# Minibinder swaps against a viral ATPase domain

The target is an ATPase domain containing protein from a viral metagenome.

Target sequence: MNLTEYKQKLERLKGQKQRLMHSITATKQAIRQSKQRALDAEEAQRIIQHVAQQTQEQLQFHVSELVSMALAAVFDDPYTFKLQFTTRRGKTEADIYFERDGRQYSDPTFAAGMGACDVAAFGLRVSLWSLKRPRTNNVLILDEPFRDLKGMDESEKGKPKELRKSYAYKAGELVSMVSKKLGLQFLIASHSPDVIEAADRVFEVALVNGVSQVERIRN

Starting binder: SFHIVVFPYDDDLDDEARELEEKLVYLFASRYIRGSGGRVVWTVKSKKDGDDRDYIIEADYFPRS

A model of the two together, with the target as the first chain:
């Protein structure tokens, strides 16, 4: 090996060493950042648990009131919704009840039916959005949220046919009211003609050759 | 086929806001999400007046129950 070949080999080894040193430094930095994130997350969890215990009753009231108002907007003799946090085996659990005439029902499907559960779920999703920190953009995207909502109250059947409002139509009116009061945009996938009738803007979606095609129906 | 319906919070949305709304409808229709739900983050491009603008939209998605 002549002096030139030795010098070239030395420069290659120097370059390899520098690359390894840089990689070691970068790895150490990533480890330190990961450990700090874990410590920050653990501290945030303790603070959240403490604050959540102090604000639990306020959350129960606000969620229960919003969901109950949603039910009252759609049904003439609505169930009321109750959210109650309880502690079991060191963990906080959320219990849900439907209440009417002084009786509580823990199985909402048997008590209130599938349609009422759809409306309650809508109210709950809006409540969760309003309480989230940090908030997402003011957009909720719901897929068939009222698919079980069928029929109308008996009081509507006593009205002239053109004045009757189905449960699904009243659900659409509820969405419109919530949207305006909270500044919240809704994008809803639906097959319900009554929900579509209550909406401001409507797009038709059809599957053509495996691709979704979108047509504006109402501007 | 099905419909995507929109309930805007303000009847007087400007042209840019209406364009973003339509792009969100198209993204929803094109990427029909079937899953456990959660936060969806989209980057929406607008080419109003020849300018490219990127908007990051975070939305809550609630799938069929």
């Amino acid at each position: 090996m002549n002096l030139t070949e030795y010098k070239q080999k030395l420069e290659r080894l120097k370059g390899q060493k520098q690359r390894l040193m840089h990689s070691i430094t970068a790895t150490k930095q990533a480890i330190r950042q990961s450990k700090q994130r874990a410590l920050d997350a653990e501290e945030a969890q303790r603070i959240i648990q403490h604050v959540a215990q102090q604000t639990q009753e306020q959350l129960q009231f606000h969620v229960s009131e919003l969901v109950s108002m949603a039910l009252a907007a759609v049904f003439d003799d609505p169930y009321t919704f109750k959210l109650q946090f309880t502690t079991r085996r060191g963990k906080t659990e959320a219990d849900i009840y439907f209440e009417r005439d002084g009786r509580q029902y823990s199985d909402p499907t048997f008590a209130a039916g599938m349609g009422a559960c759809d409306v309650a779920a809508f109210g709950l999703r809006v409540s969760l959005w309003s309480l989230k920190r940090p908030r997402t953009n003011n957009v909720l995207i719901l897929d068939e949220p009222f698919r079980d909502l069928k029929g109308m109250d008996e009081s509507e059947k006593g009205k002239p046919k053109e004045l009757r409002k189905s449960y699904a139509y009243k659900a659409g009116e509820l969405v419109s009211m919530v949207s305006k009061k909270l500044g919240l945009q809704f994008l809803i996938a639906s097959h319900s003609p009554d929900v579509i009738e209550a909406a401001d803007r409507v797009f038709e979606v059809a599957l053509v050759n495996g691709v979704s095609q979108v047509e504006r129906i109402r501007n | 086929s099905f419909h995507i319906v929109v309930f805007p919070y303000d009847d007087d949305l400007d042209d840019e806001a209406r364009e973003l709304e339509e792009k969100l409808v198209y993204l929803f229709a094109s990427r029909y999400i079937r899953g456990s739900g959660g936060r969806v983050v989209w980057t929406v491009k607008s080419k109003k007046d020849g300018d490219d603008r990127d908007y990051i939209i975070e939305a809550d998605y609630f799938p069929r129950s």

None of these binders has been made or tested, so all structures and binding effects are predictions.

## The binder's first strand and loops

Binder Pro8 contacts target Ser179, Asp200 and Arg201, and binder Tyr9 contacts target Ser179, Gly183 and Leu184. Is binding lost with P8S and Y9P?

No, predicted binding improves, and this design becomes the parent, the base for further swaps. Ser8 hydrogen-bonds to target Ser179, Lys180, Asp200 and Arg201, while Pro9 rests on target residues 183–185. Moving the proline may free the backbone to bond while keeping the loop stiff.

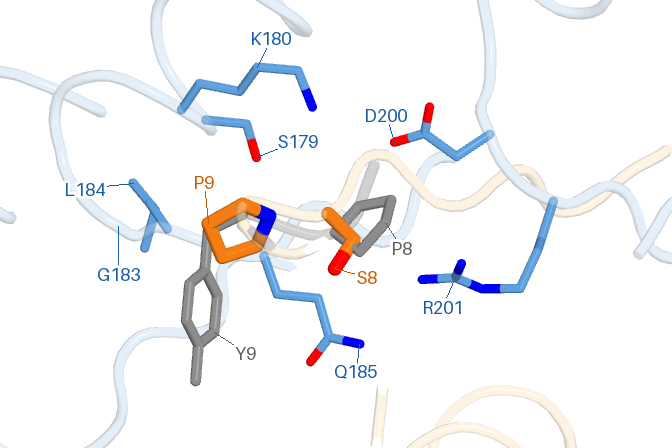
P8S and Y9P near target Ser179, Gly183 and Arg201, with old side chains gray, new ones orange and target residues blue. In every panel, a dashed line is a polar contact in that particular model; a bond that most other predictions lack is treated as absent in the text.

Binder Val5 touches target Ile188, Ile196, Ala199 and Val202, and binder Tyr32 touches target Asp143 and Ala189. In what direction, if any, would V5M and Y32K move binding?

Predicted binding stays about level, and the parent stands. Met5 also reaches target Ser190 and Val195, and Lys32 forms a salt bridge with Asp143. Contacts lost elsewhere may offset these gains.

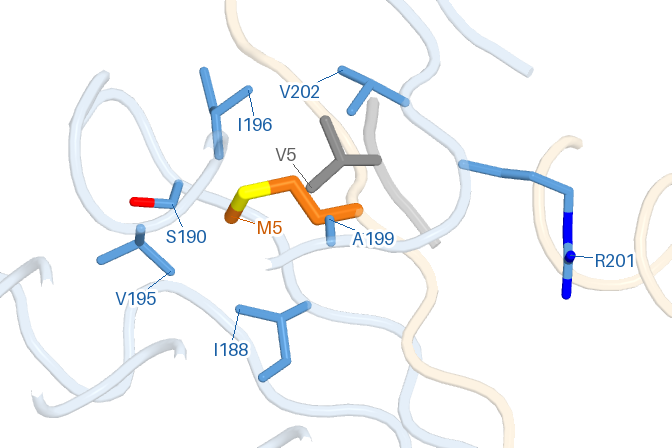
V5M among target Ile188, Val195 and Ile196.

Binder Ser1 contacts target His191, Glu204 and Ala206. At the binder's other end, Phe62 leans on target Arg125, while Tyr61 and Ser65 graze the target. How do S1R, Y61L, F62P and S65N change affinity?

They are predicted to lower it. Arg1 pairs with Glu204, but Leu61 and Asn65 make no lasting contact, and Pro62 trades Arg125 for target Asp143. Proline may suit the third strand poorly.

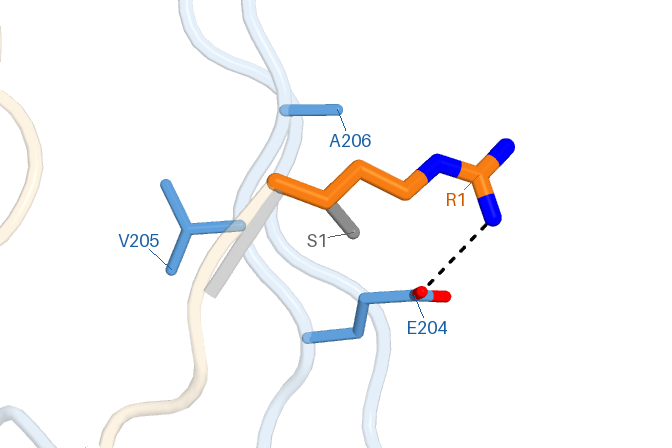
S1R beside target Glu204 and Ala206.

## The surface around target Ile141 and Ala189

Binder Pro9 rests on target residues 183–185, and Phe28, in the binder's helix, covers target Ile141 and residues 187–189. Do P9T and F28Y leave affinity intact?

No, predicted affinity drops sharply. No reliable bound arrangement emerges, so the new contacts are unknown. Burying a hydroxyl against hydrophobic residues could be costly, as could loosening the loop.

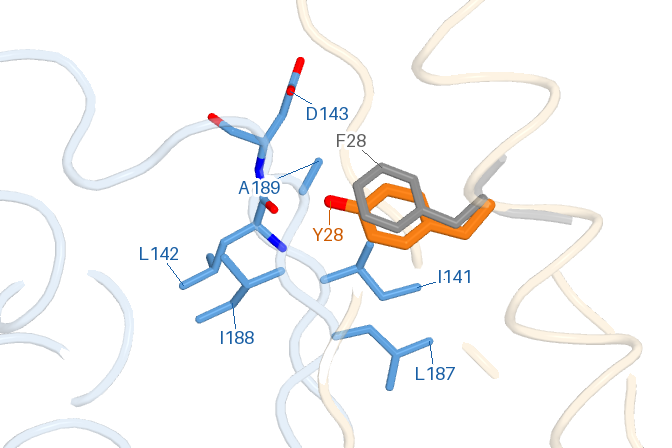
F28Y laid onto the parent's pose, near target Ile141, Leu187 and Ala189.

Binder Phe2 touches target Ala189, His191 and Val205, and binder Tyr32 touches target Asp143 and Ala189. Binder Lys23 and Glu58 have no stable partners. Is binding lost with F2Y, K23A, Y32R and E58D?

No, modelled binding strengthens, and all four swaps enter the parent. Tyr2 keeps the old contacts, while Ala23 and Arg32 hold none. Asp58 meets target Thr136 and forms backbone hydrogen bonds with target Asn137. This may secure the third strand, though no swap is tested alone.

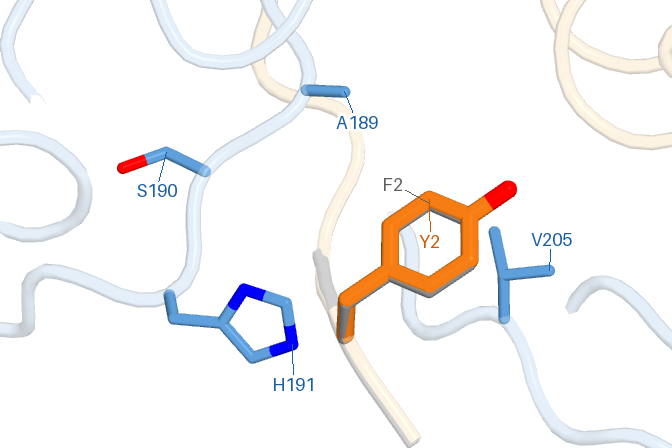
F2Y beside target Ala189, His191 and Val205.

Binder Phe28 spans target Ile141, Asp143 and residues 187–189, while binder Ala59 sits against target Val139 and Ile141. Which way, if any, would F28L and A59V move binding?

Downward, by prediction. Leu28 retains only Ile141, and Val59 only Val139. Leucine probably cannot cover what the broad ring does, and valine may fit alanine's space poorly.

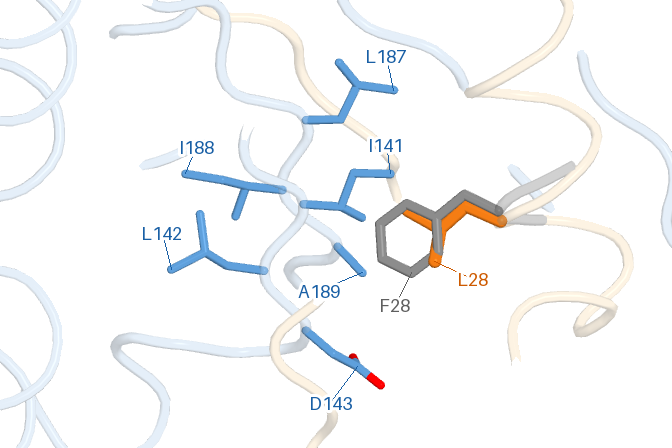
F28L near target Ile141, Asp143 and Leu187.

In the binder's third strand, Tyr55 has no regular target partner and Ala59 touches target Val139 and Ile141. How do Y55F and A59P change affinity?

Computed affinity falls. The binder shifts, Phe55 brushes target Asn137, Pro59 loses contact, and binder Asp60 loses its backbone bond to Ile141. Proline, rigid and lacking an amide hydrogen, probably disturbs strand pairing.

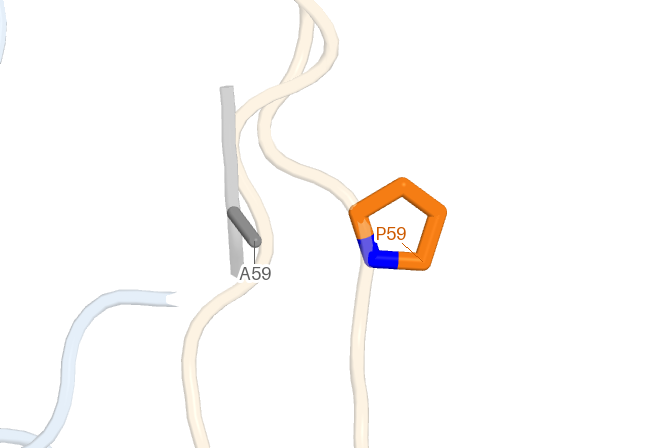
A59P with the parent laid onto the new pose and no target residue close enough to draw.

Binder Ile4 pairs backbones with target Phe203 and touches target Val205, while binder Asp58 holds target Thr136 and Asn137. Do I4Q and D58P leave affinity intact?

No, expected affinity drops steeply. Gln4 keeps its contacts and adds target Leu187, but puts a polar group in hydrophobic surroundings. Pro58 lets go, and binder Asp60 again unpairs from target Ile141. Either swap could be responsible.

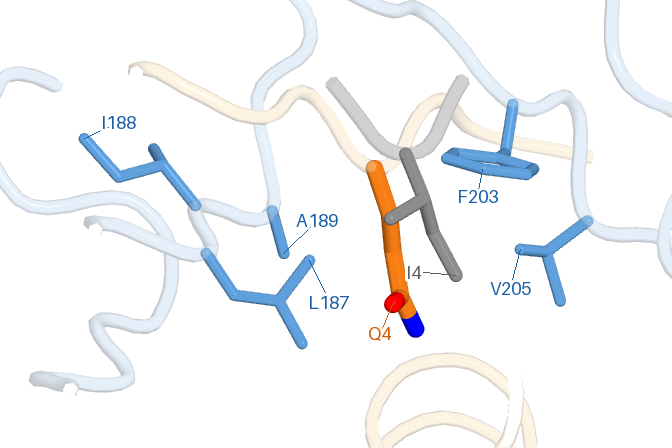
I4Q among target Leu187, Phe203 and Val205.

Binder Phe28 covers the patch around target Ile141 and Leu187. Binder Phe62 touches target Arg125 and bonds to the backbone of target Ile141 and Asp143. Is binding lost with F28L and F62P?

Yes, predicted binding declines greatly. Leu28 reaches only Ile141, and Pro62 merely skims target Asp143 and Arg147, without those bonds. Helix packing and strand pairing likely suffer together.

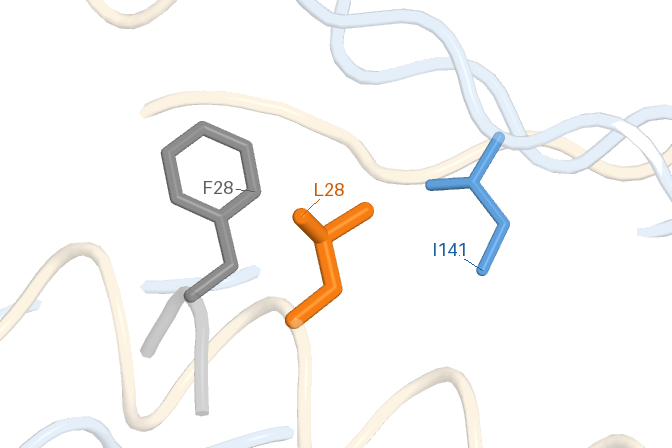
F28L near target Ile141, with the parent laid onto the new pose.

## The first strand and its surroundings

Binder Phe7 nestles among target Gly172, Val175, Ser176, Phe186, Ile188, Ala198 and Ala199. Binder Ile4 meets target Phe203 and Val205, binder Pro9 meets target residues 183–185, and binder Ile33 has no fixed partner. In what direction, if any, would I4L, F7K, P9N and I33M move binding?

Far downward, in a prediction that yields no trustworthy complex. Lysine's charge in a largely hydrophobic pocket is a plausible cause, but the other swaps may contribute.

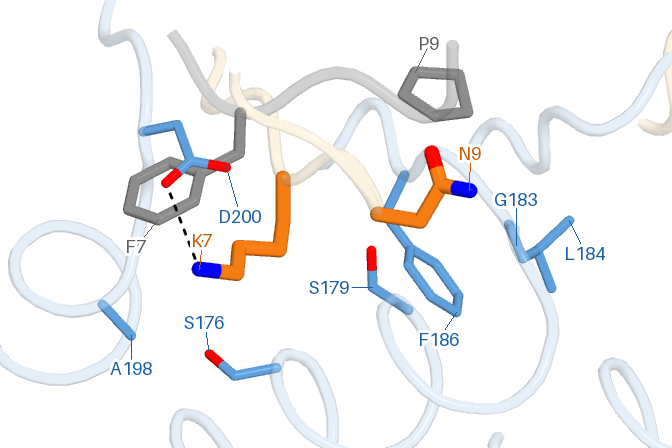
F7K and P9N near target Ser176, Gly183 and Phe186.

Binder Tyr2 touches target Ala189, His191 and Val205, and binder Val6 contacts target Asp200, Arg201 and Phe203. How do Y2W and V6Y change affinity?

They lower predicted affinity substantially. Trp2 loses His191, and Tyr6 leaves Phe203 for target Gln185 and Leu187. Binder Ser8 and Glu21 both lose hydrogen bonds, suggesting that added bulk disturbs the neighbours.

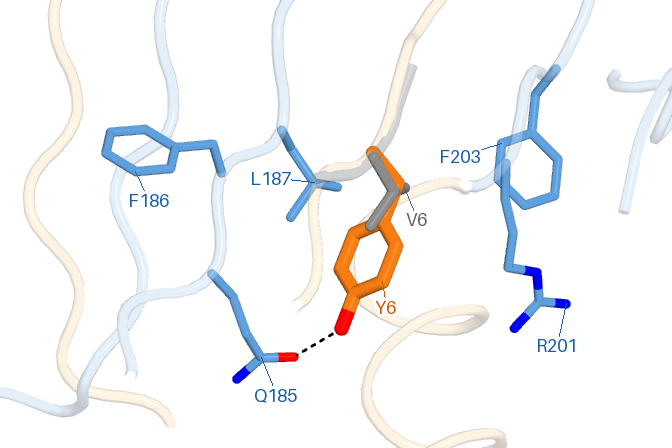
V6Y among target Gln185, Leu187 and Arg201.

Binder Pro9 lies on target residues 183–185, and binder Ala59 on target Val139 and Ile141. Do P9K and A59T leave affinity intact?

No, modelled affinity drops. Lys9 gains target Ser179 and Lys180 but loses target Leu184 and Gln185. Thr59 gains a backbone bond to target Arg125 but loses Val139. The new contacts apparently cannot replace the compact residues' fit.

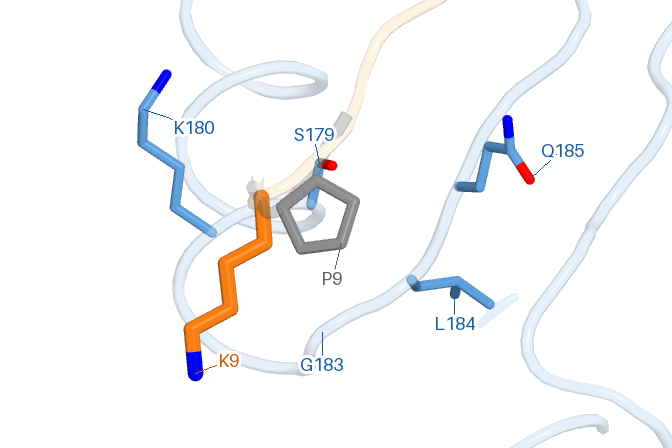
P9K beside target Ser179, Lys180 and Gly183.

Binder His3 pairs backbones with target Ser190 and touches target Ile196 and residues 202–204, while binder Arg31 has no lasting contact. Is binding lost with H3N and R31E?

No, predicted binding is roughly preserved, and the parent is unchanged. Asn3 keeps Ser190, Ile196 and Val202 on the target and hydrogen-bonds to its Phe203 backbone. Glu31 stays unengaged. Backbone pairing may matter more here than the histidine ring.

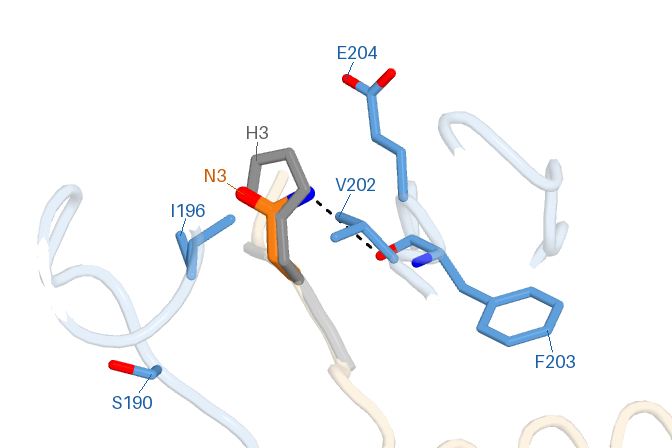
H3N near target Ser190, Val202 and Phe203.

Binder Ile4 contacts target Phe203 and Val205. Binder Glu21 hydrogen-bonds to target Gln185 and forms a salt bridge with target Arg201. Which way, if any, would I4Y and E21L move binding?

Steeply downward, as computed. Tyr4 adds target Leu187 and Ala189, but binder Tyr2 loses Ala189. Leu21 only touches Gln185, and binder Ser8 loses hydrogen bonds. Crowding and the missing charge pair are both plausible causes.

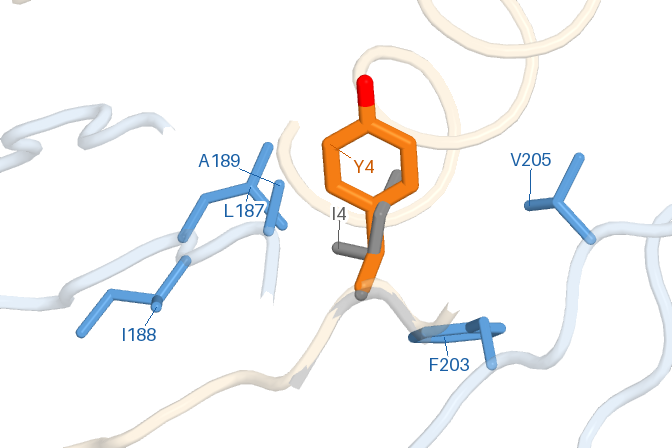
I4Y among target Leu187, Ala189 and Val205.

## The third strand and the helix

Binder Ile33 has no persistent target contact, and binder Ile57 just brushes target Asn137. How do I33V and I57Q change affinity?

They are expected to lower it. Neither new residue engages the target, yet the binder shifts and its Asp60 unpairs from target Ile141. Direct contacts do not explain this; Ile57 may help position the strand.

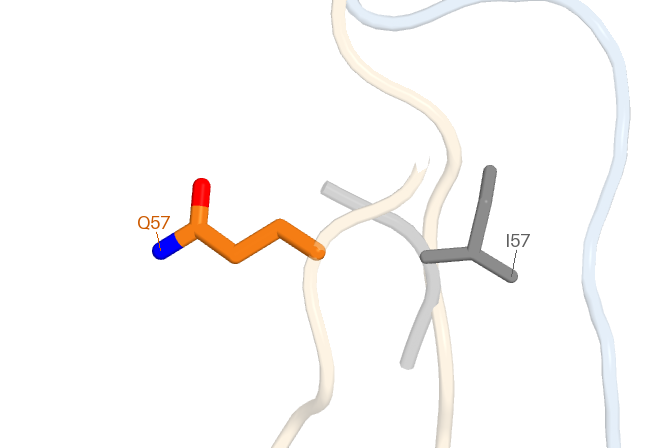
I57Q with the parent laid onto the new pose and no target residue near enough to show.

Binder Val5 and Phe7 occupy the hydrophobic area around target Ile188. Binder Ile57 grazes target Asn137, and binder Arg64 forms a salt bridge with target Glu144. Do V5I, F7M, I57T and R64M leave affinity intact?

No, predicted affinity drops. Ile5 adds target Val195 and Thr57 bonds to Asn137, but Met7 loses target Gly172 and Ile188, and Met64 cannot keep the salt bridge. These losses may outweigh the gains.

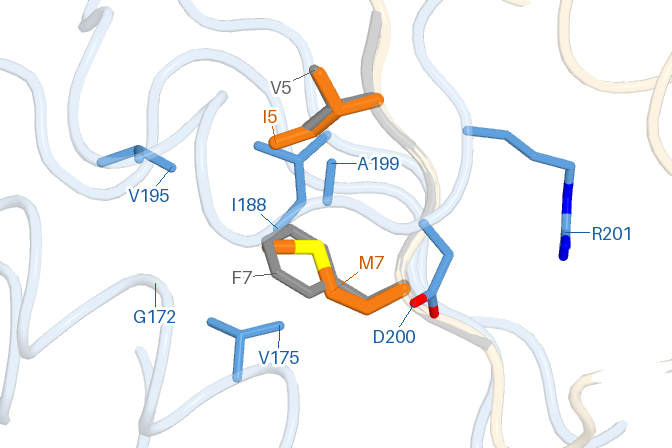
F7M and V5I near target Gly172, Ile188 and Val195.

Leu24, in the binder's helix, touches target Val139, and binder Ile56 skims target Asn137. Is binding lost with L24A and I56T?

No, predicted binding improves, and both swaps are kept. Ala24 only grazes target Leu187, and Thr56 has no stable contact. However, binder Asp58 now nestles against Asn137, binder Phe62 reaches target Leu140, and binder Arg18 bonds to target Asn219. Smaller side chains may let the surrounding interface settle.

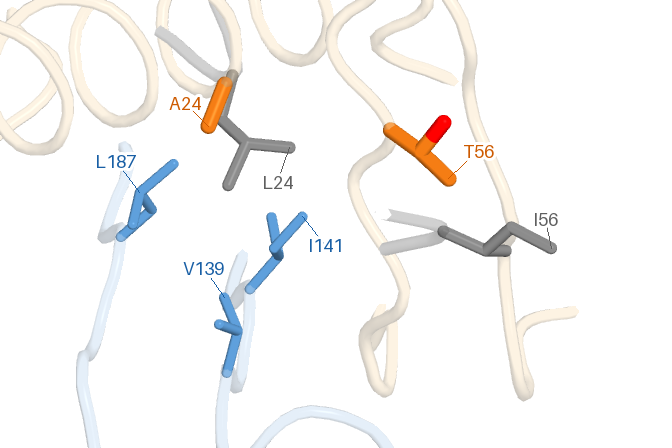
L24A and I56T with target Val139, Ile141 and Leu187.

Binder Phe28 still spans target Ile141, Asp143 and residues 187–189, and binder Arg31 remains unengaged. In what direction, if any, would F28L and R31N move binding?

Sharply downward, by prediction. Leu28 keeps only target Ile141 and Leu187, and Asn31 finds no partner. Every trial containing F28L fares worse, which implicates the lost ring, although that swap never appears alone.

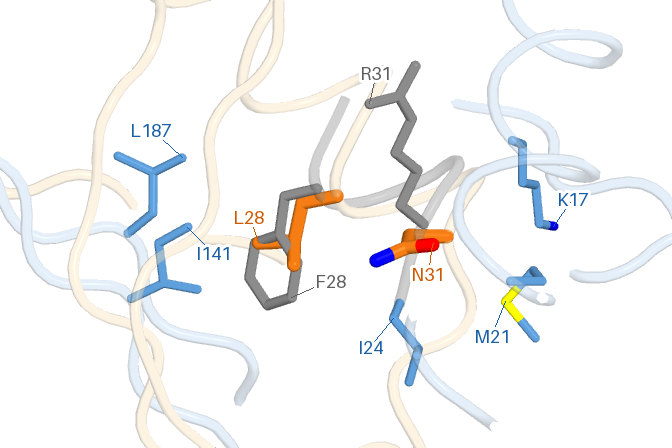
F28L and R31N with target Lys17, Met21, Ile24, Ile141 and Leu187, the parent laid onto the new pose.

## The whole interface

The best design carries F2Y, P8S, Y9P, K23A, L24A, Y32R, I56T and E58D, and is predicted to bind far better than the start.

Final binder: SYHIVVFSPDDDLDDEARELEEAAVYLFASRRIRGSGGRVVWTVKSKKDGDDRDYTIDADYFPRS

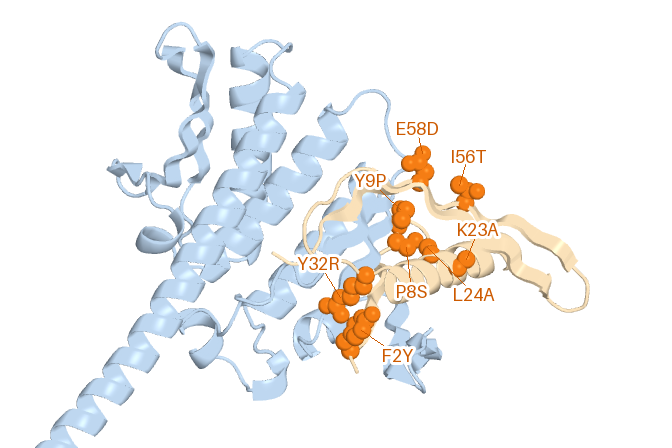
The final complex, with the target pale blue, the binder pale orange and changed side chains as orange spheres.

The predictions favor backbone pairing along two binder strands. Positions 2–7 pair with target residues 186–190 and 200–205, while positions 60 and 62 pair with target residues 139–143. The first strand suits tyrosine or phenylalanine at 2, isoleucine at 4, valine at 6 and phenylalanine at 7, with some latitude at 3 and 5. Serine followed by proline suits the loop at 8 and 9.

On the binder's helix, the predictions favor Phe28 across target Ile141 and Leu187, Glu21 opposite target Arg201, and possibly a small residue at 24. In the third strand, they favor Asp58, Ala59 and Phe62.

They disfavor proline at binder positions 58, 59 or 62, large rings at 4 or 6, polar or charged groups at 4 or 7, and leucine or tyrosine at 28. Because every trial combines swaps, each of these preferences is an inference.